A phenylalanine on one strand of the glycine cleavage system H protein from Victivallis offered an aromatic face to the nanobody discussed here. Such a ring suits hydrophobic partners, while the acidic and basic residues elsewhere on this surface pose a different chemical problem. All structures and binding outcomes below were computed, and none was measured experimentally.

Target sequence: MRVFTQDHLWLDYEDGIVILGLTAYAASRFREDAVLKFPAESRLLFPGVPIASLESSGLLHDIRSPLEGFQLGVNRELQRSPHKLTRSPEEEGWLCQIYCPRWQPAEHLSRRGYEAFLETLPAQRQLAAIHS

Starting nanobody: QVQLQESGGGLVQAGGSLRLSCAASGRTSNVGIEGWFRQAPGKEREFVAAVTLSDGVPYNADSVKGRFTISRDNAKNTVSLQMNSLKPEDTAVYYCAAARIGGTRKGYSLYWGQGTQVTVSS

Modelled complex:
């Protein structure tokens, strides 16, 4: 089952490995010509350690680890096909693989919990009300 | 497909040193990362140190920085952990680990040794 963070990441856990990427909400805020960079192929991660950076429309957004683990690798296809990040963020647009020995899913949001969290964001809720 | 054998554990007084070694055998092509983890009684397994095989870059947990040094001998296919200035809180079973990295979302494999005991007396 997939879980979510308030920093707009999805986390899929299987057999000691977390696959991590941007939610559709986060990805929708970037242009398809956004420039993605990975500071390392593999590294030790703690909460707040940079996994990737994304430059879009002159703004730089750091994507930081929500957990402690060891980054095994990154999605190299995103350097050749960056549009997968914005068009398929929750599938082909995955960012990295993390070995996570202390996986604790209760520290993260369910899909319904994440959707409820999105509704608390004032700008998005106001925009949705205007359009409806 | 990858077999890992640790050695070098034992009993040592606080302030002492030990050197752990891990020999890898089997199909070791595409092993991209090797490292050490430890598990103290009643605690979860925790990361200690790792090295990427492509460029030899070492990573250490904050709790062991300045005291432990990971290194790799490519000719012998071994990774070693030099442990200096040992403390009683370093007492644990130390596990060698290796990761084979594929280029796909689930193209990885993790392998573990059987562990070697390190006991640091006060």
């Amino acid at each position: 089952m997939r879980v979510f963070t308030q920093d707009h990441l999805w986390l899929d856990y299987e057999d000691g490995i977390v696959i991590l990427g941007l939610t559709a909400y986060a990805a929708s805020r970037f242009r398809e010509d956004a420039v993605l960079k990975f500071p390392a192929e593999s590294r030790l991660l703690f909460p707040g350690v940079p996994i990737a950076s994304l430059e879009s429309s002159g703004l730089l957004h750091d994507i930081r680890s929500p957990l402690e683990g060891f980054q095994l690798g990154v999605n190299r296809e995103l350097q050749r096909s960056p549009h997968k990040l914005t068009r398929s963020p929750e599938e082909e647009g995955w960012l990295c693989q993390i070995y996570c020995p202390r996986w604790q899913p209760a520290e993260h949001l369910s899909r319904r919990g994440y959707e409820a969290f999105l509704e608390t964001l004032p700008a998005q809720r106001q925009l949705a009300a205007i359009h409806s | 497909q990858v077999q890992l054998q640790e050695s070098g554990g034992g009993l040592v007084q606080a302030g002492g040193s030990l050197r752990l070694s891990c020999a890898a055998s089997g199909r070791t092509s595409n092993v991209g990362i090797e490292g050490w983890f430890r598990q103290a009684p009643g605690k979860e397994r925790e990361f200690v140190a790792a090295v990427t095989l492509s460029d030899g870059v070492p990573y250490n947990a904050d709790s062991v920085k300045g005291r432990f040094t990971i290194s790799r001998d490519n000719a012998k296919n071994t990774v070693s952990l030099q442990m200096n200035s040992l403390k009683p809180e370093d007492t644990a079973v130390y596990y060698c680990a290796a990761a084979r990295i594929g280029g796909t979302r689930k193209g990885y494999s993790l392998y573990w040794g059987q562990g070697t005991q390190v006991t640091v007396s006060s």

Residues are numbered sequentially along each chain, without an antibody numbering scheme. The phenylalanine was the target's F70, and in the starting model the binder's I33, A50 and Y59 lay against it. The binder's CDR3 loop covered the target's I17, I19, L72, Q97 and Y99 and formed salt bridges with its D12 and E14. Each design was made from, and compared with, the best one so far, called the baseline. All replacements were in the binder.

## Design 1: T52Y, G107R, Y108P

T52 in CDR2 had no stable contact. In CDR3, G107 grazed the target's Q97, and Y108 rested on the target's I17, L72 and Q97. The three replacements were predicted to improve binding, and all were carried into the baseline.

In a shifted pose, Y52 lay against the target's R43 and hydrogen-bonded to the backbone of Q71. R107 formed a salt bridge with the target's E14, while P108 covered its I17, I19 and Q97. Giving two nearly idle positions useful partners probably helped, although no single replacement could be credited.

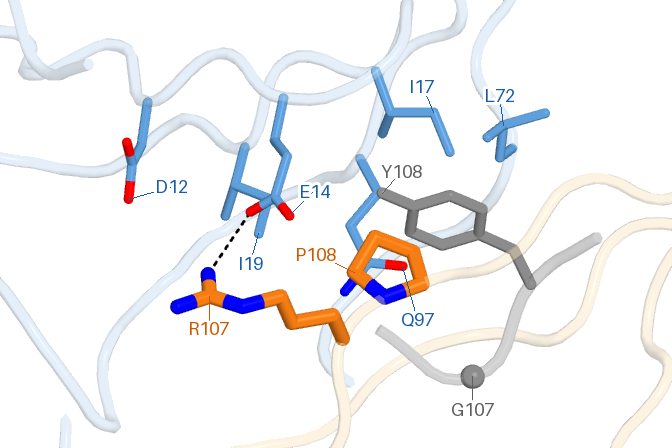
Y108P and G107R near the target's E14, I17, I19 and Q97, with old side chains gray, new ones orange and target residues blue. The close-ups each come from a single predicted structure, whose polar contacts are dashed; the text follows the consensus of the predictions, so the two can differ.

## Design 2: I33L, G102V

I33 in CDR1 touched the target's F70 and L72, and G102 in CDR3 made a backbone hydrogen bond to the target's Q97. This pair came out behind in the prediction and was dropped.

The binder could not be placed reliably, so there were no new contacts to read. Valine restricts a backbone far more than glycine does and may have disturbed the loop, but this design alone could not separate the two replacements.

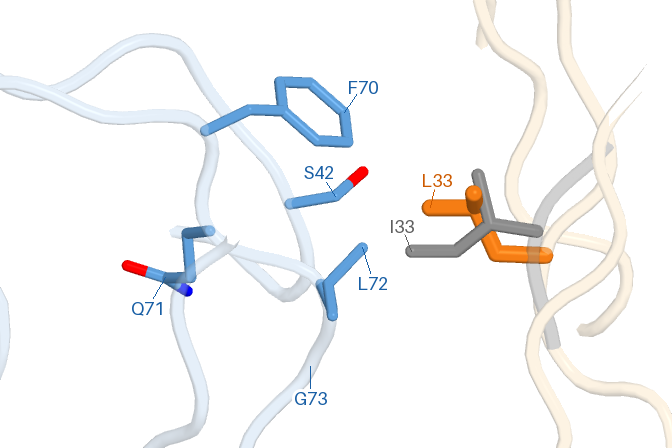
I33L beside the target's F70, Q71 and L72.

## Design 3: G102N

Asparagine alone replaced the glycine whose backbone bonded to the target's Q97. Predicted binding was essentially unchanged, and the baseline stayed.

N102 found no lasting partner. The pose moved, and the binder's Y52 and S54 gained hydrogen bonds to the target's R43 while contacts with its L44 and E92 disappeared. These gains and losses may have cancelled.

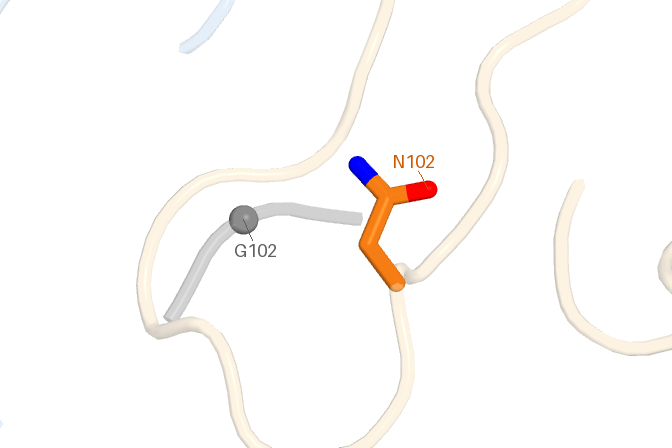
G102N with the old binder laid onto the new pose, and no target residue near enough to draw.

## Design 4: T104G, K106R, L110K

Within CDR3, T104 touched the target's E92, K106 had no regular partner, and L110 lay on the target's Y99. The predicted effect was strongly negative, and none of the three was kept.

No dependable pose emerged. Lysine plausibly suited the tyrosine ring less well than leucine had, since its charged tip needs water or a polar partner. The new glycine may also have loosened the loop.

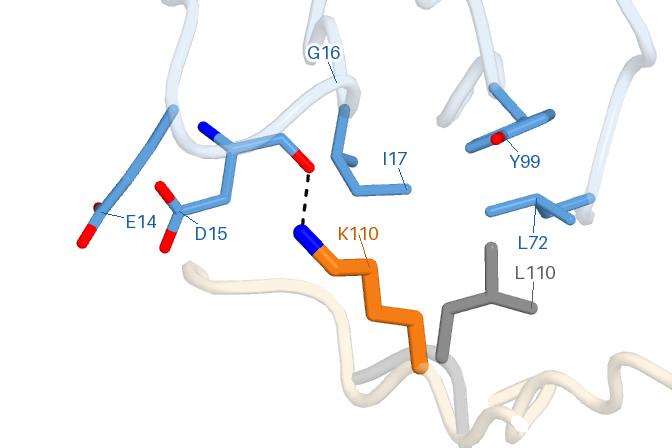
L110K near the target's I17, L72 and Y99.

## Design 5: I33L

This time I33, which touched the target's F70 and L72, was the only residue changed. The design was predicted to bind more tightly and became the baseline.

L33 retained only F70, and the binder's A50 lost its contact with that ring, so the contacts did not explain the gain. Leucine branches farther from the backbone and may simply have fitted more comfortably. The result also pointed to G102V, alone or in combination, as the liability in design 2.

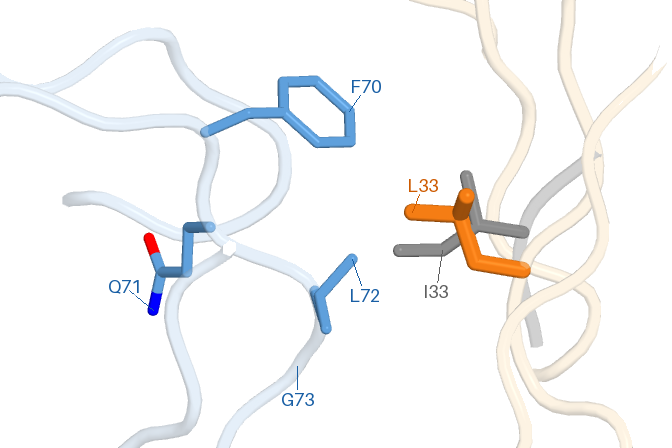
I33L with the target's F70 and L72 nearby.

## Design 6: S54E, G102Y

S54 in CDR2 had no persistent contact, while G102 still held its backbone bond to the target's Q97. Together the replacements were predicted to impair binding, so the baseline stood.

E54 formed a salt bridge with the target's R76, and Y102 preserved the backbone bond. Nothing in these contacts accounted for the decline. An exposed salt bridge can be worth little, because both charges give up interactions with water to form it.

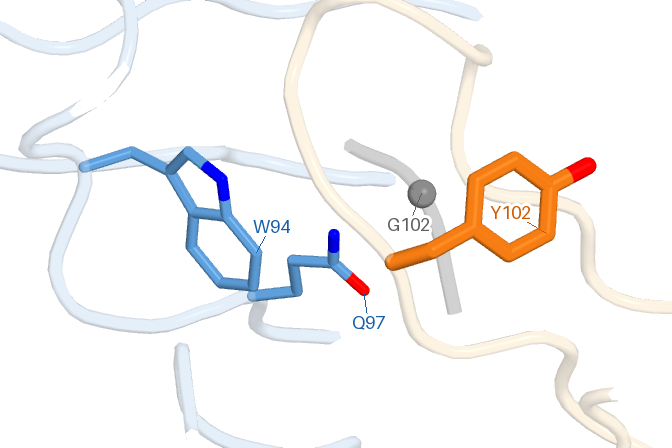
G102Y beside the target's W94 and Q97.

## Design 7: S54D, I101V, P108W

S54 was unengaged, I101 in CDR3 touched the target's L72, and P108 sat on the target's I17, I19 and Q97. The design fell far behind in the prediction and was discarded.

D54 paired with the target's R43, but V101 lost L72. W108 lay on the target's L72 and Q97 and bonded to Q97 through its backbone, leaving both isoleucines. The shifted pose also put the binder's K106 near the similarly charged R80 of the target. The bulky tryptophan may have displaced CDR3, though its share was not isolated.

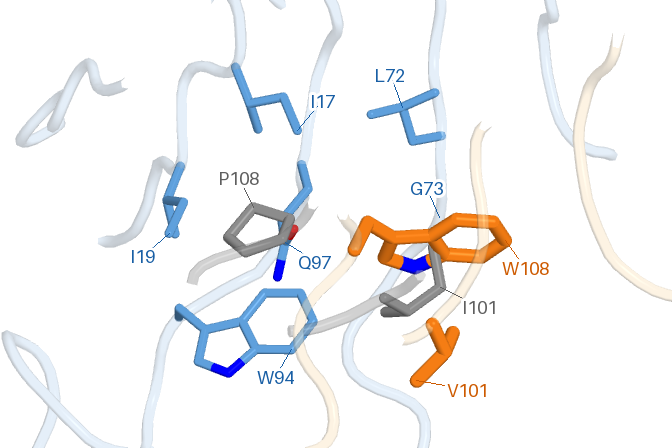
P108W and I101V among the target's I17, I19, L72 and Q97.

## Design 8: G102E

Glutamate took the place of G102, the backbone partner of the target's Q97. Binding was predicted to be weaker, and glycine was retained.

E102 made no consistent contact. As the pose shifted, the binder's R107 lost a salt bridge to the target's D12, and P108 came off the target's I19. Asparagine had given up the same Q97 bond without a net penalty, so the difference may have lain in adding negative charge to a loop facing an acidic surface.

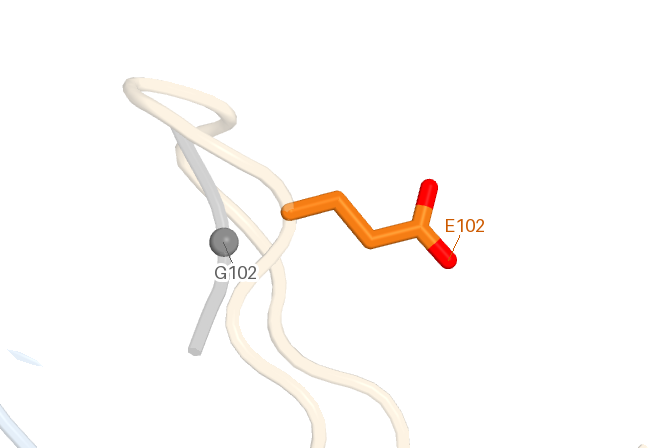
G102E with the old binder overlaid on the new pose, and no target residue close enough to show.

## Design 9: R107T, P108L

R107 formed salt bridges with the target's D12 and E14 and lay along I19, while P108 covered the target's I17, I19 and Q97. Replacing both was predicted to impair binding severely, and the baseline was kept.

The model gave no trustworthy placement. Threonine has neither the reach nor the charge of arginine, and leucine lacks proline's backbone constraint, so CDR3 probably lost both an anchor and some of its shape.

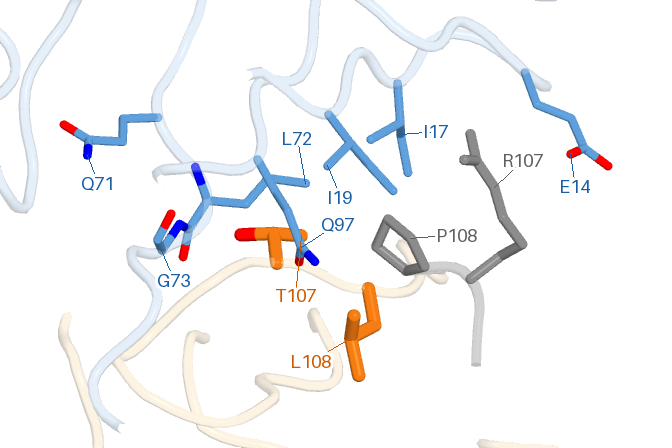
P108L and R107T laid onto the earlier design's pose, near the target's E14, I17, I19 and Q97.

## Design 10: Y59H, R107T

Y59 in CDR2 rested on the target's S42, R43 and L44, and R107 engaged the target's D12, E14 and I19. The predicted effect was large and negative, so neither replacement went forward.

In the altered pose H59 had no stable partner, and T107 only brushed the target's E14 and I19. The binder's K106 moved onto I19 but came near the target's positive R2. The shorter side chains apparently weakened two separate parts of the interface.

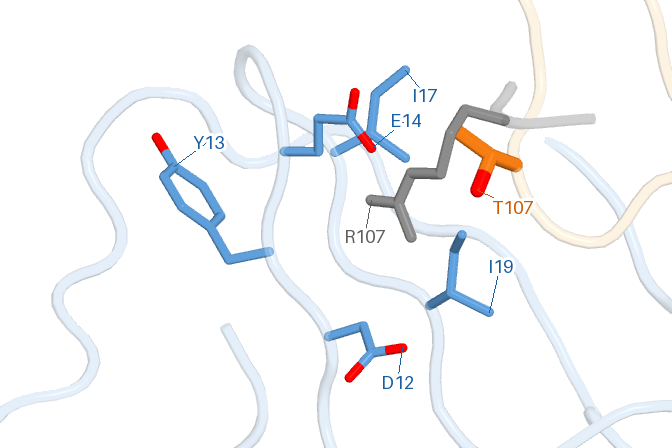
R107T facing the target's D12, E14, I17 and I19.

## Design 11: Y52L, P108Y, L110K

Y52 touched the target's S42 and hydrogen-bonded to the Q71 backbone. P108 lay on the target's I17, I19 and Q97, and L110 on its Y99. This design was predicted to bind much more weakly and was set aside.

Its pose was too uncertain to interpret. Leucine could not supply tyrosine's hydroxyl, and lysine again replaced a hydrophobic contact, so either could have contributed. Tyrosine at 108 had been compatible with the starting pose, though among different neighbours.

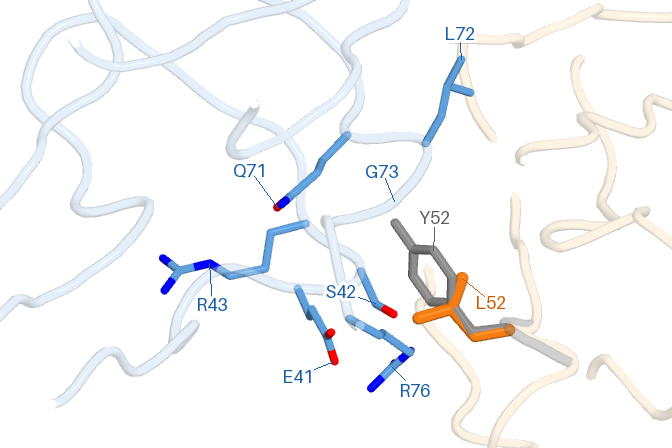
Y52L laid onto the earlier design's pose, beside the target's S42, R43 and Q71.

## Design 12: I101Q, G102T, R107H

I101 touched the target's L72, G102 bonded to its Q97, and R107 reached its D12, E14 and I19. In the prediction the design came out far behind, leaving the baseline in place.

No reliable complex was obtained. Histidine is shorter than arginine and mostly neutral, making it a poor substitute beside carboxylates. A polar residue at 101 and a branched one at 102 may have added to the loss.

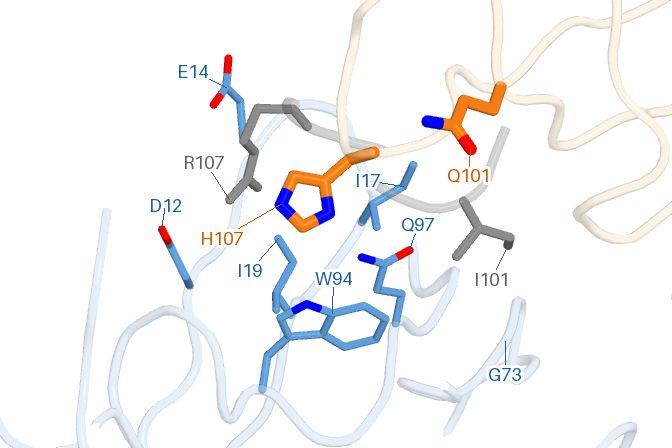
R107H and I101Q laid onto the earlier design's pose, with the target's D12, E14, I19 and Q97.

## Design 13: Y52F, G103F

Y52 contacted the target's S42 and the backbone of Q71, while G103 in CDR3 lightly touched the target's W94 and Q97. The two phenylalanines had a strongly negative predicted effect and were not kept.

The pose shifted, with F52 lying on the target's R43 and F70 but lacking the hydrogen bond. F103 merely grazed the target's W94. The missing hydroxyl was a plausible cause, as was a large ring that crowded the loop without burying itself.

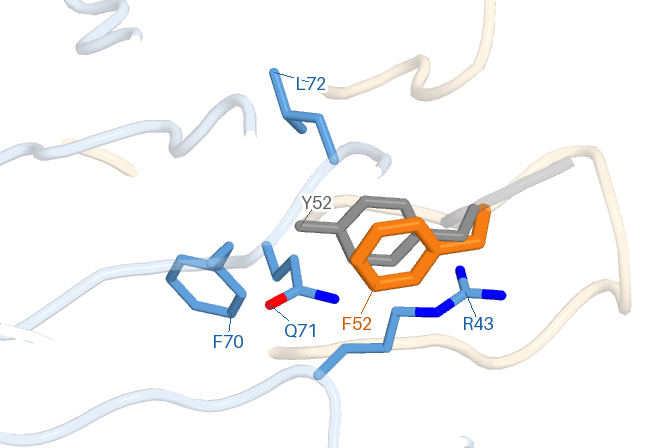
Y52F near the target's R43, F70 and Q71, with the old binder laid onto the new pose.

## Design 14: G32K, A99I

G32 in CDR1 had no regular contact, and A99 in CDR3 touched the target's L72. The pair came out ahead in the prediction, and both replacements entered the baseline.

K32 formed a salt bridge with the target's E41, lay along L72 and hydrogen-bonded to the L72 backbone. I99 touched both L72 and Y99 of the target. In the adjusted pose, the binder's framework residues F37 and F47 met the target's P101, while G102 lost its bond to Q97. Fuller coverage around L72 probably helped, though the two contributions were not separated.

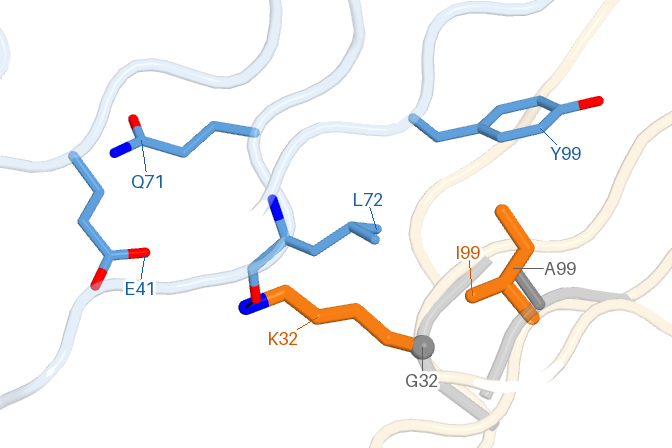
A99I and G32K near the target's E41, L72 and Y99, with the old binder laid onto the new pose.

## Design 15: D55N, P58S, K106R

In CDR2, D55 formed a salt bridge with the target's R43 and P58 had no lasting contact. K106 just reached the target's Q97. Much weaker binding was predicted, and the baseline remained.

Neither N55 nor S58 engaged the target, although R106 made a backbone bond to the target's Q97. The binder's Y59 also left R43. Neutralizing the aspartate likely weakened the hold on that arginine, and removing proline may have relaxed CDR2.

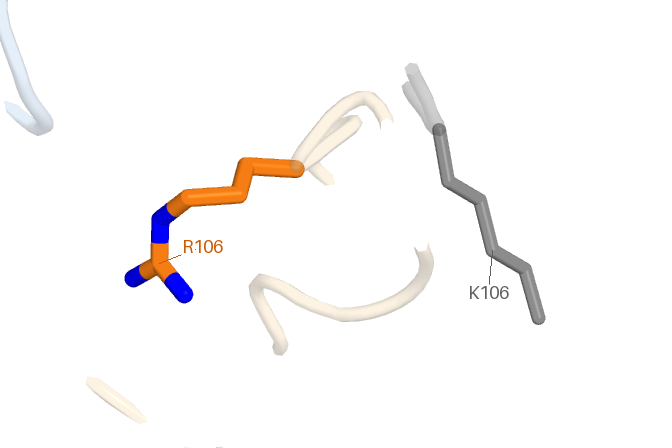
K106R with the old binder laid onto the new pose, and no target residue within drawing distance.

## Design 16: S109A

S109 in CDR3 made only marginal contact with the target's I17. Its replacement by alanine was predicted to impair binding greatly, so serine stayed.

The binder no longer had a well-defined placement, which so light a contact did not explain. The serine hydroxyl may have supported the loop from within.

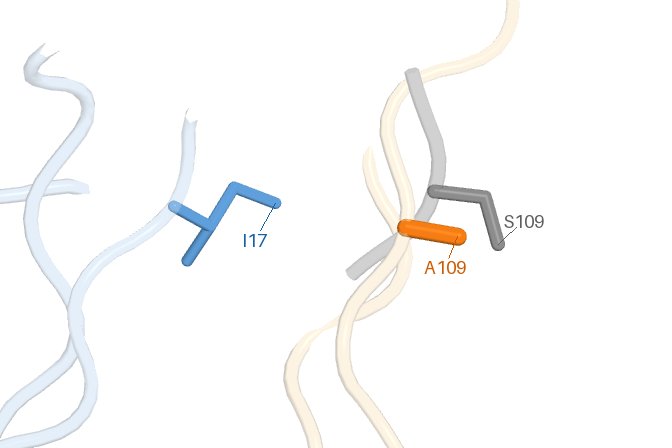
S109A next to the target's I17.

## Design 17: I101V, R105P

I101 now only skimmed the target's L72. R105 in CDR3 formed a salt bridge with the target's E92 but also sat near its positive K84. The predicted effect was about neutral, and the baseline was retained.

V101 rested on the target's L72, and P105 had no stable contact. Losing an attraction and a repulsion together may have left little net change.

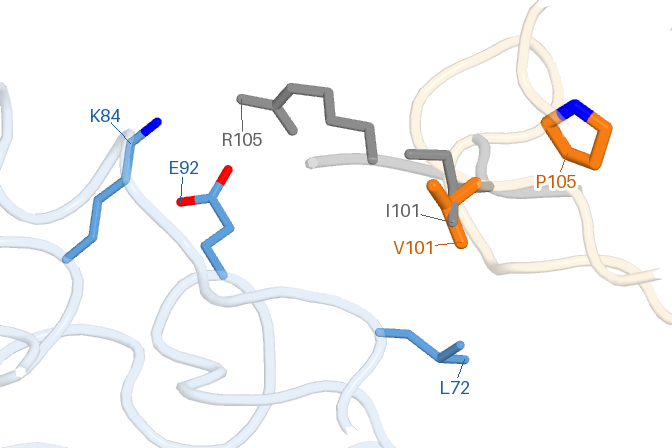
I101V and R105P with the target's L72, K84 and E92.

## Design 18: Y52D, S54V, I101M

Y52 lay on the target's R43 and F70 and bonded to the backbones of R43 and Q71. S54 also hydrogen-bonded to R43, and I101 skimmed the target's L72. The design was predicted to bind far more weakly and was dropped.

M101 lay against the target's L72, but D52 only brushed S42, V54 had no partner, and the binder's D55 lost its salt bridge. The network around the target's R43 had apparently unravelled, despite the added negative charge.

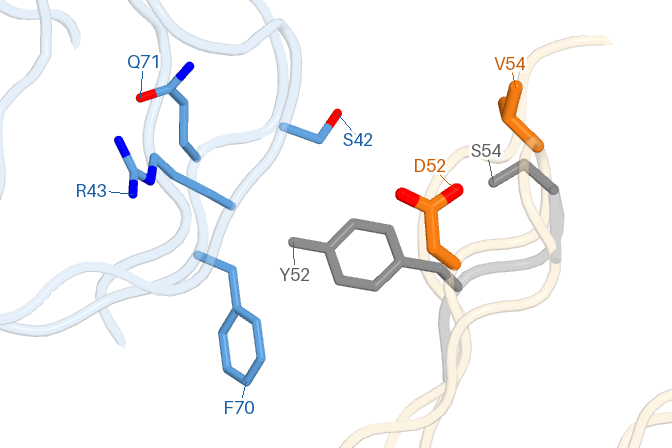
Y52D and S54V beside the target's S42, R43, F70 and Q71.

## What the predictions favored

Design 14 was the best overall. It carried G32K, I33L, T52Y, A99I, G107R and Y108P, had a confidently modelled interface, and was predicted to bind far more tightly than the starting nanobody.

Final sequence: QVQLQESGGGLVQAGGSLRLSCAASGRTSNVKLEGWFRQAPGKEREFVAAVYLSDGVPYNADSVKGRFTISRDNAKNTVSLQMNSLKPEDTAVYYCAAIRIGGTRKRPSLYWGQGTQVTVSS

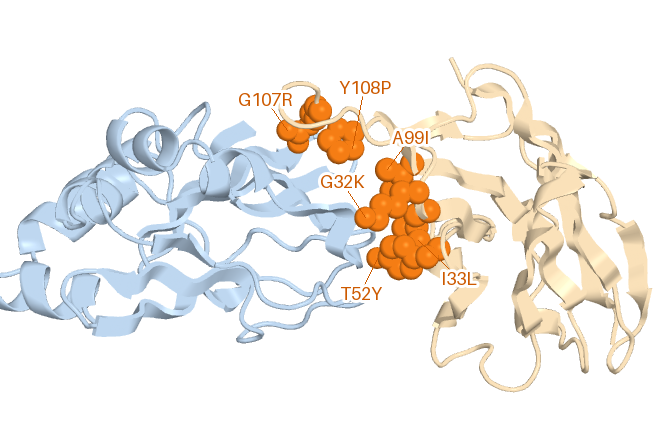
The final complex, with the target pale blue, the binder pale orange and side chains differing from the start shown as orange spheres.

The predictions favored hydrophobic cover for the target's F70, L72 and Y99, supplied by the binder's L33, I99 and L110 and the rings of F37, F47 and Y59. Leucine at 33 was the only gain isolated to one replacement. Around that core they favored long positive side chains, K32 toward the target's E41 and R107 toward its E14, with compact P108 over its I17. The target's R43 was best served by the binder's Y52, S54, D55 and Y59 together.

The predictions disfavored glutamate at binder position 102 and alanine at 109. With less certainty, since these came in combinations, they argued against shortening R107, removing the Y52 hydroxyl, neutralizing D55, placing lysine at 110, or adding bulky side chains at 102, 103 or 108.